Minibinder variants against a Kribbella single-strand DNA-binding protein

A tryptophan stood out among the mostly aliphatic and small polar residues of this site on the single-strand DNA-binding protein from Kribbella. Each change in binding described here was computed from a predicted structure of the complex, and neither structures nor outcomes were measured.

Target sequence, possibly a single domain: MSVNEIHLTVVGRIGSEPDFKEIGQVPHLSFRLASTPRQFDKTLNRFVEKTTSWLQVECWRFLAQNAFDSTRIGQPVIVSGKLRTHEWTDEKGEQRSRLVLEAFTIGHDLNRGTATFSKSAPRGEHAVPEVSVTPFPAEEYPATPLPLAAEAA

Starting binder, 69 residues: DEDDEDDADFIGIEVKVPDINEGIQEFLLEIQRETGGPPHIIIYFNDDGTVRINVFFSNGEKYSYRFTQ

Folding the sequences together gives this model.
């Protein structure tokens, strides 16, 4: 049985709290990319999210860390990656499988909002003394990342 | 400003399912089983809860699907 690797681009909102952890000392991020319409709940007297459809997204390494630092539940994103099958045995002992998007790229969907950008630290130089001087000291980017505004639930 | 509205002029295949999440999973599994070469797929999770899937085949054909519950 041949396996076709499907590459896809997905546009939606972060529909679950991003779950960041290290697996085998490698950064890993997982979240649902979803439709998350909000409805007023008269019983609770507040708006609640009602997720109707979703696709699980995961990513690794620097993308996982940067996305965790840059995104929050409810924010609009575009994700590019490849489709993978995730298999597990549930608590009832049944074999389960679900399609998961392994992301290569995650960005804010600027058709739906704005974002603040900060440069990542240079890769690979974290393990050695930093001896480079910046060749462009006149650049006026923010020196530290600014947190994204919290999104009310 | 026509953001976040459904495609009022949508031309394509309407897919009405009891559960959109299960419908999308089945759809992607079906495409994954096809042997004609991997298409390029774009999925839009719209704010109204509908899902649009555009499939672009290497022969230049495009198919659009709109999933509703």

The tryptophan was the target's Trp54. The binder's second strand paired with the target strand carrying Thr9 and Val11, while its first helix lay across Ile6, Ser53, Trp54, Leu83 and Leu99. Each variant was built on and compared with the working design, the best one so far.

Variant 1. P38M+F45L changed a binder loop proline that grazed target Glu5 and a strand phenylalanine that contacted target Val10, Ala34, Ser35 and Ser53 through Leu55. The pair ranked level with the working design and was not kept. The binder shifted, and its Glu34 lost a hydrogen bond to target Asn4. Met38 stayed peripheral, while Leu45 traded Ser53 through Leu55 for target Leu33.

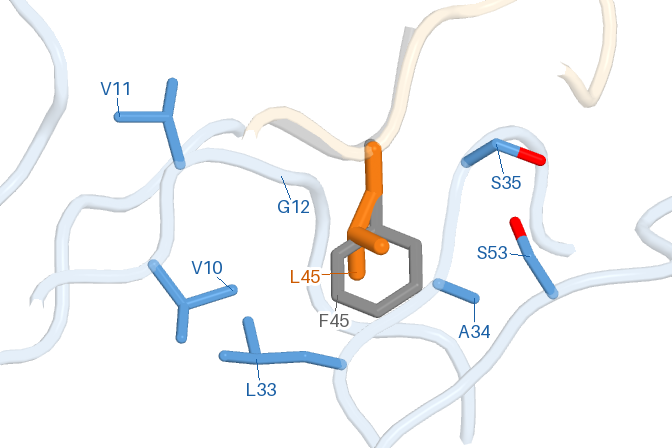
F45L beside target Val10, Leu33, Ala34 and Ser35, with the old side chain gray, the new one orange and target residues blue. In every panel, a dashed line is a polar contact in that particular model; the discussion ignores those that don't recur across predictions.

Variant 2. I43F put a ring in the binder's pairing strand, where isoleucine had rested against target Leu8 and Val10. Predicted affinity was lower. Phe43 kept the backbone hydrogen bonds but lost Leu8, and binder Leu29 left target Leu99. The ring may have fitted poorly in a space suited to isoleucine.

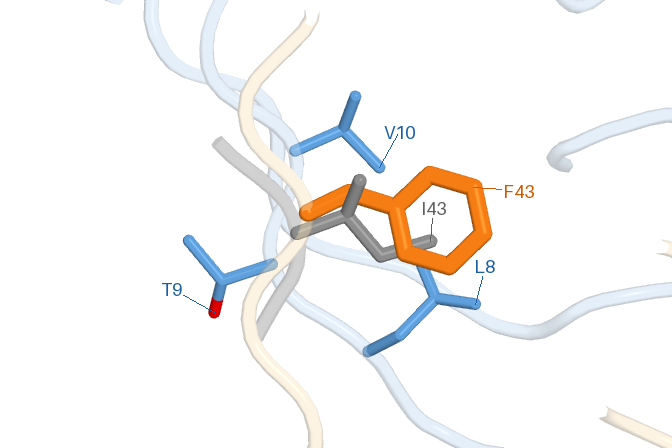
I43F with target Leu8, Thr9 and Val10.

Variant 3. F45L alone removed the binder ring that spanned target Val10, Ala34, Ser35 and Ser53 through Leu55. The ranking held steady. Leu45 contacted target Val10, Leu33 and Ala34 and remained backbone-bonded to Val11, so a smaller hydrophobic side chain apparently sufficed.

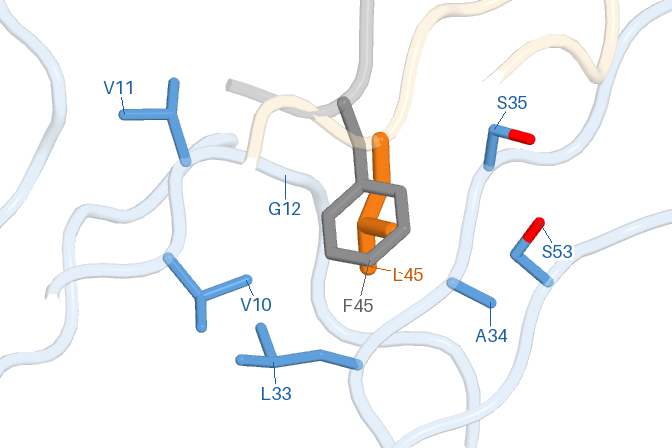
F45L among target Val10, Leu33, Ala34 and Ser53.

Variant 4. L28Y+P39N replaced a binder helix leucine lying against target Leu83 and Leu99, and a loop proline at the fringe of target Ile6 and His7. The variant ranked far lower. Its placement was too uncertain to read contacts from. Tyrosine could have crowded the leucine patch, or asparagine could have loosened the loop, but the effects were not separated.

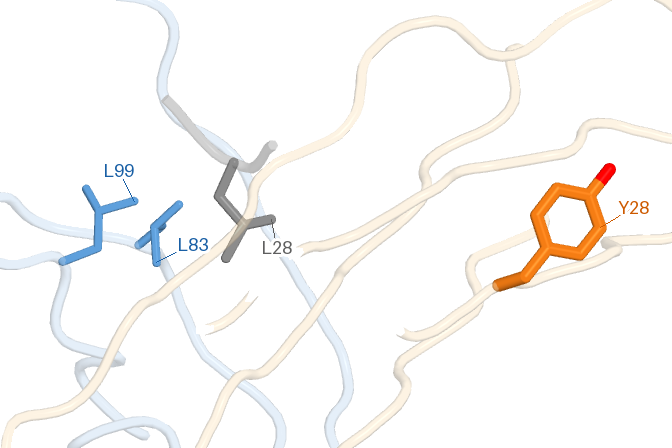
L28Y laid onto the earlier design's pose, near target Leu83 and Leu99.

Variant 5. I43Q+N46H altered the binder isoleucine over target Leu8 and Val10 and the asparagine whose backbone bonded to target Ser35. Predicted affinity was much lower, and no reliable binding arrangement emerged. Burying a polar amide against hydrophobic residues was a plausible cost, though the histidine may have contributed.

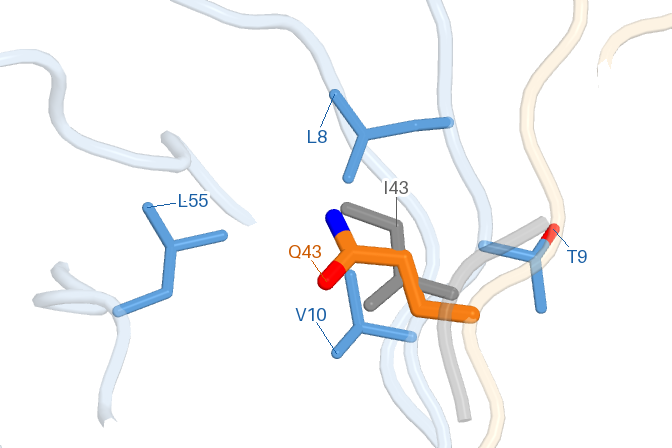
I43Q overlaid on the earlier design's pose, with target Leu8, Thr9, Val10 and Leu55.

Variant 6. I20V shortened a binder helix residue that leaned on target Ser53. The ranking scarcely moved. Val20 only brushed Ser53, suggesting that this contact mattered little. Elsewhere, binder Gln32 gained a hydrogen bond to target Thr85, and binder Ile43 lost touch with Leu8.

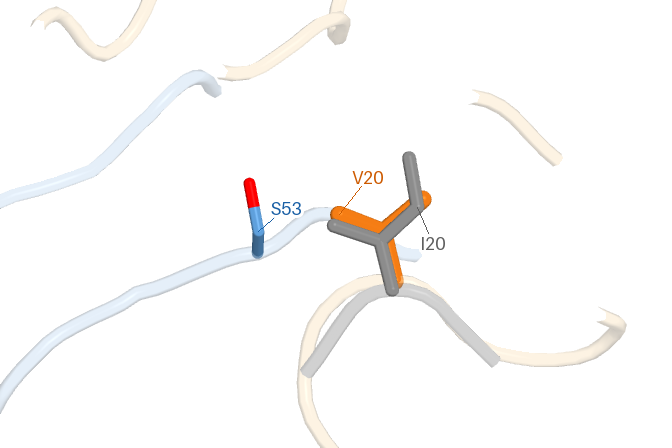
I20V next to target Ser53.

Variant 7. Y44K placed a positive charge on the binder strand where tyrosine had covered target Val11. Predicted affinity was essentially unchanged. Lys44 still touched Val11, probably through its hydrocarbon stem, and its nearness to the like-charged target Arg112 brought no evident penalty.

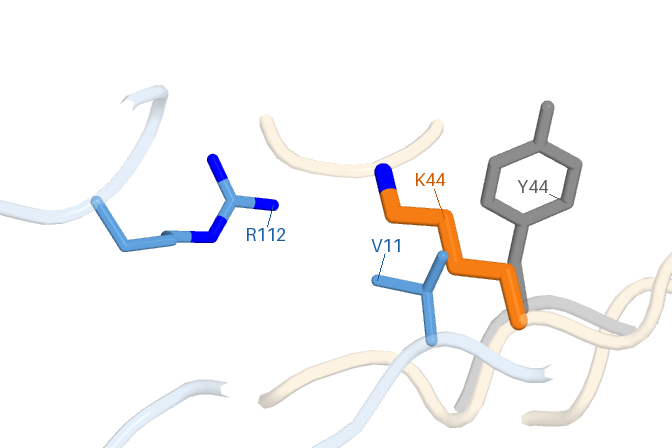
Y44K with target Val11 and Arg112.

Variant 8. Q32M+T50S exchanged a binder helix glutamine touching target Ile6 and a third-strand threonine that skimmed target Ser35. This variant ranked about the same. Met32 reached target Val3, Ile6, Leu83 and Thr85 and formed a backbone hydrogen bond with Asn4, while Ser50 remained marginal. Binder Phe45 gained Leu33 and Ile43 lost Leu8. The broader contact thus brought no net benefit.

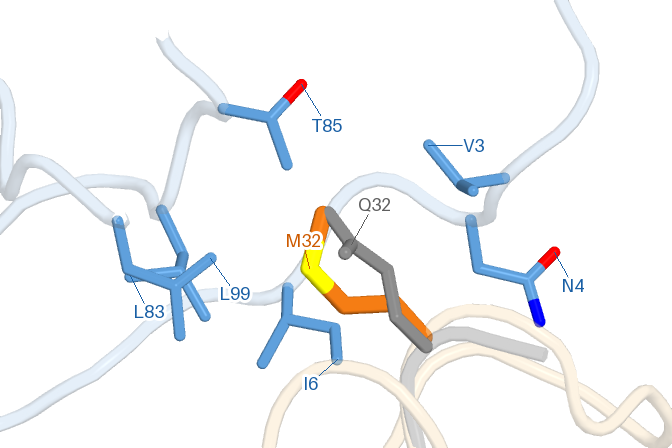
Q32M amid target Val3, Asn4, Ile6, Leu83 and Thr85.

Variant 9. L29I moved the side-chain branch of a binder helix residue resting on target Leu99. No real difference in rank followed. Ile29 kept that contact, so either isomer seemed adequate, although binder Ile43 again slipped off Leu8.

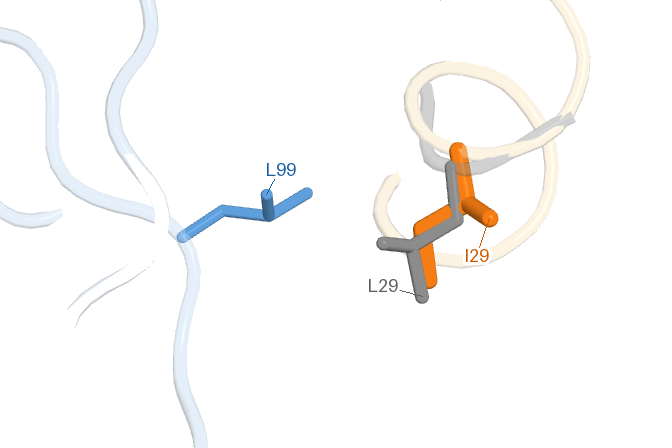
L29I against target Leu99.

Variant 10. I42M substituted a flexible side chain for the binder strand isoleucine over target Thr9. Predicted affinity stayed about where it was. Met42 covered the same threonine, which apparently demanded no particular shape. Binder Glu34 lost its bond to target Asn4.

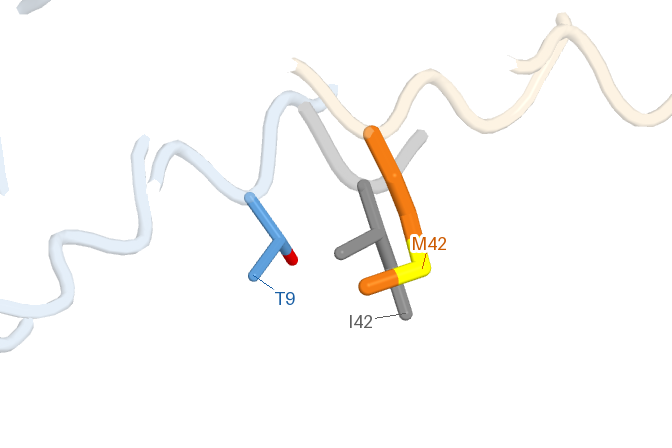
I42M over target Thr9.

Variant 11. G49F added a ring to the binder's third strand, where glycine had hardly reached target Ser35, Thr52 and Ser53. It ranked alongside the working design, which remained the starting sequence. Phe49 met target Ser35, Thr36, Lys50 and Thr52, a polar surface that probably offered little reward for hydrophobic burial.

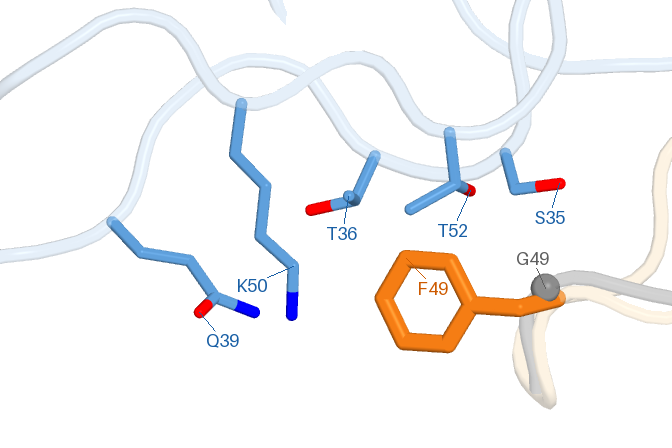
G49F near target Ser35, Thr36, Lys50 and Thr52.

Variant 12. N21T changed the binder helix asparagine that lay against target Trp54. The variant ranked higher and became the working design. Thr21 preserved the contact and added a hydrogen bond to the Trp54 backbone, while binder Gln32 lost Ile6. The short hydroxyl-bearing side chain probably suited the distance to that backbone better than the amide had.

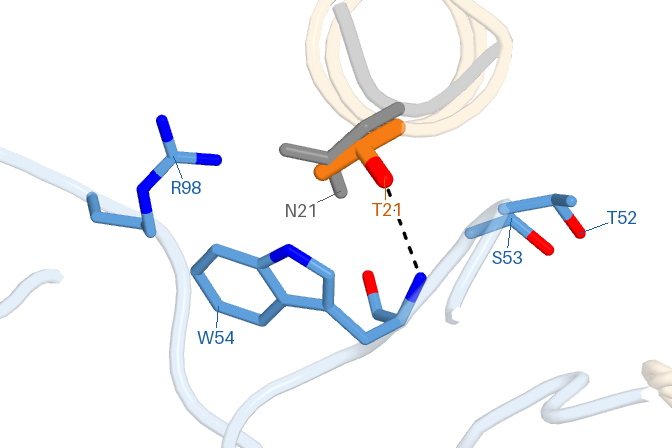
N21T with target Thr52, Ser53, Trp54 and Arg98.

Variant 13. G36K+I41V replaced a binder loop glycine with no lasting target contact and a strand isoleucine that touched target Leu8 and backbone-bonded to Thr9. Predicted affinity was higher, and both replacements joined Thr21 in the working design. Val41 added contact with target Ile6 and a backbone bond to His7. Binder Pro39 also bonded to His7 and touched Asn4, and Gln32 regained Ile6. The smaller valine may have let the strands pair further, but an indirect effect of Lys36, which formed no steady contact, could not be excluded.

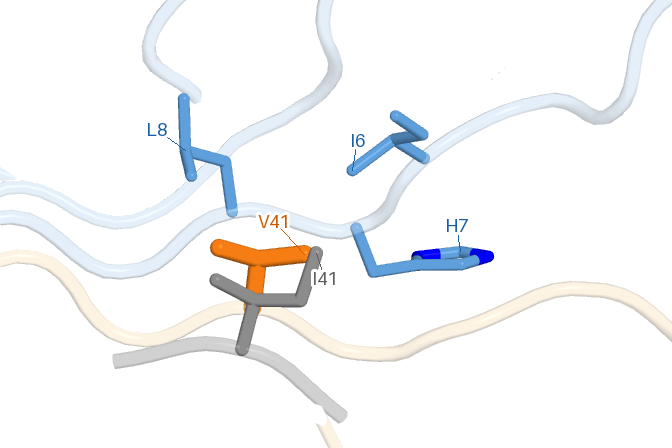
I41V beside target Ile6, His7 and Leu8.

Variant 14. Q32L+F45I changed binder Gln32, which now touched target Ile6 and Leu83 and backbone-bonded to Asn4, along with the ring spanning target Val10, Leu33 through Ser35 and Ser53 through Leu55. The pair ranked far lower. Leu32 retained only Ile6, and Ile45 touched Val10, Leu33 and Ser35, keeping its backbone bond to Val11. Binder Gln25 lost target Arg98 and its hydrogen bond to Leu99, and Pro39 lost Asn4. Since leucine had been tolerated at 45 in the starting design, ring loss alone seemed an unlikely explanation. Isoleucine's branching or the helix replacement could have been responsible.

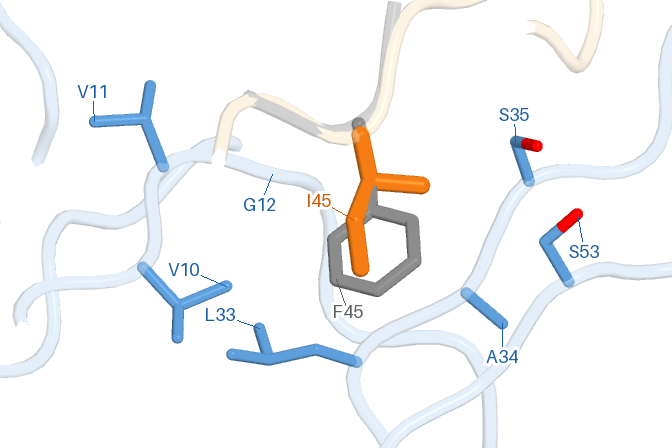
F45I among target Val10, Leu33, Ser35 and Ser53.

Variant 15. Q32I+I43L replaced the same binder glutamine by target Asn4, Ile6 and Leu83, plus the isoleucine on target Leu8 and Val10. Lower predicted affinity resulted. Ile32 held only Ile6, Leu43 lost Leu8, and binder Pro39 and His40 came away from target His7. The end of the strand pairing seemed to have frayed, through either replacement or both.

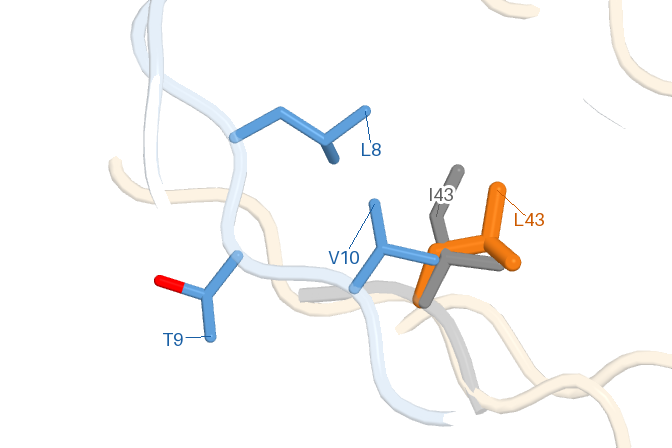
I43L with target Leu8, Thr9 and Val10.

Variant 16. Q25E+Q32I changed two binder helix glutamines: Gln25 touched target Arg98 and Leu99 and bonded to the Leu99 backbone, while Gln32 met Asn4, Ile6 and Leu83. This variant ranked lower. Glu25 still touched Leu99 but lost the hydrogen bond, plausibly because a carboxylate cannot donate one. Ile32 lost the Asn4 bond, binder Glu22 lost its salt bridge to Arg98, and Pro39 left Asn4 and His7. Neither replacement was tested alone.

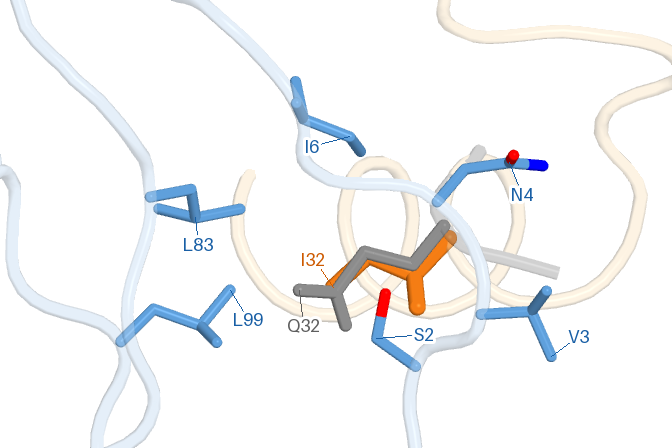
Q32I near target Val3, Asn4, Ile6, Leu83 and Leu99.

The best design was variant 13, carrying N21T+G36K+I41V. It ranked far higher than the start, and its interface was predicted with confidence.

Final sequence: DEDDEDDADFIGIEVKVPDITEGIQEFLLEIQRETKGPPHVIIYFNDDGTVRINVFFSNGEKYSYRFTQ

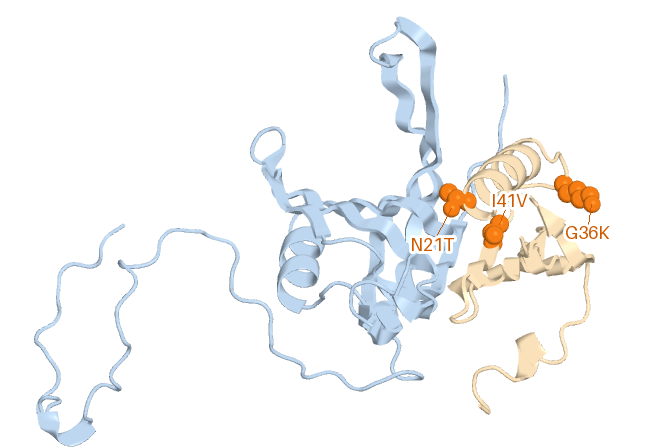
The whole final complex, with the target pale blue, the binder pale orange and side chains that differ from the start as orange spheres.

Overall, the predictions favored a binder strand paired with target His7, Thr9 and Val11, with hydrophobic side chains at binder positions 41, 43 and 45. They preferred valine at 41, tested only together with Lys36, and isoleucine at 43, where every variant with a replacement ranked lower. Phenylalanine or leucine served at 45. On the binder helix they favored Thr21 bonding to the target's Trp54 backbone, and supported keeping Gln25 for the Leu99 backbone and aliphatic residues at 28 and 29 for the Leu83 and Leu99 patch.

The predictions argued against a ring at binder position 43. Evidence from paired replacements also cautioned against glutamine or leucine there, tyrosine at 28, glutamate at 25, isoleucine at 45, and leucine or isoleucine at 32, where glutamine and methionine were acceptable. Positions 20, 42, 44 and 49 tolerated the replacements tried, and extra contact with the polar rim brought no predicted gain.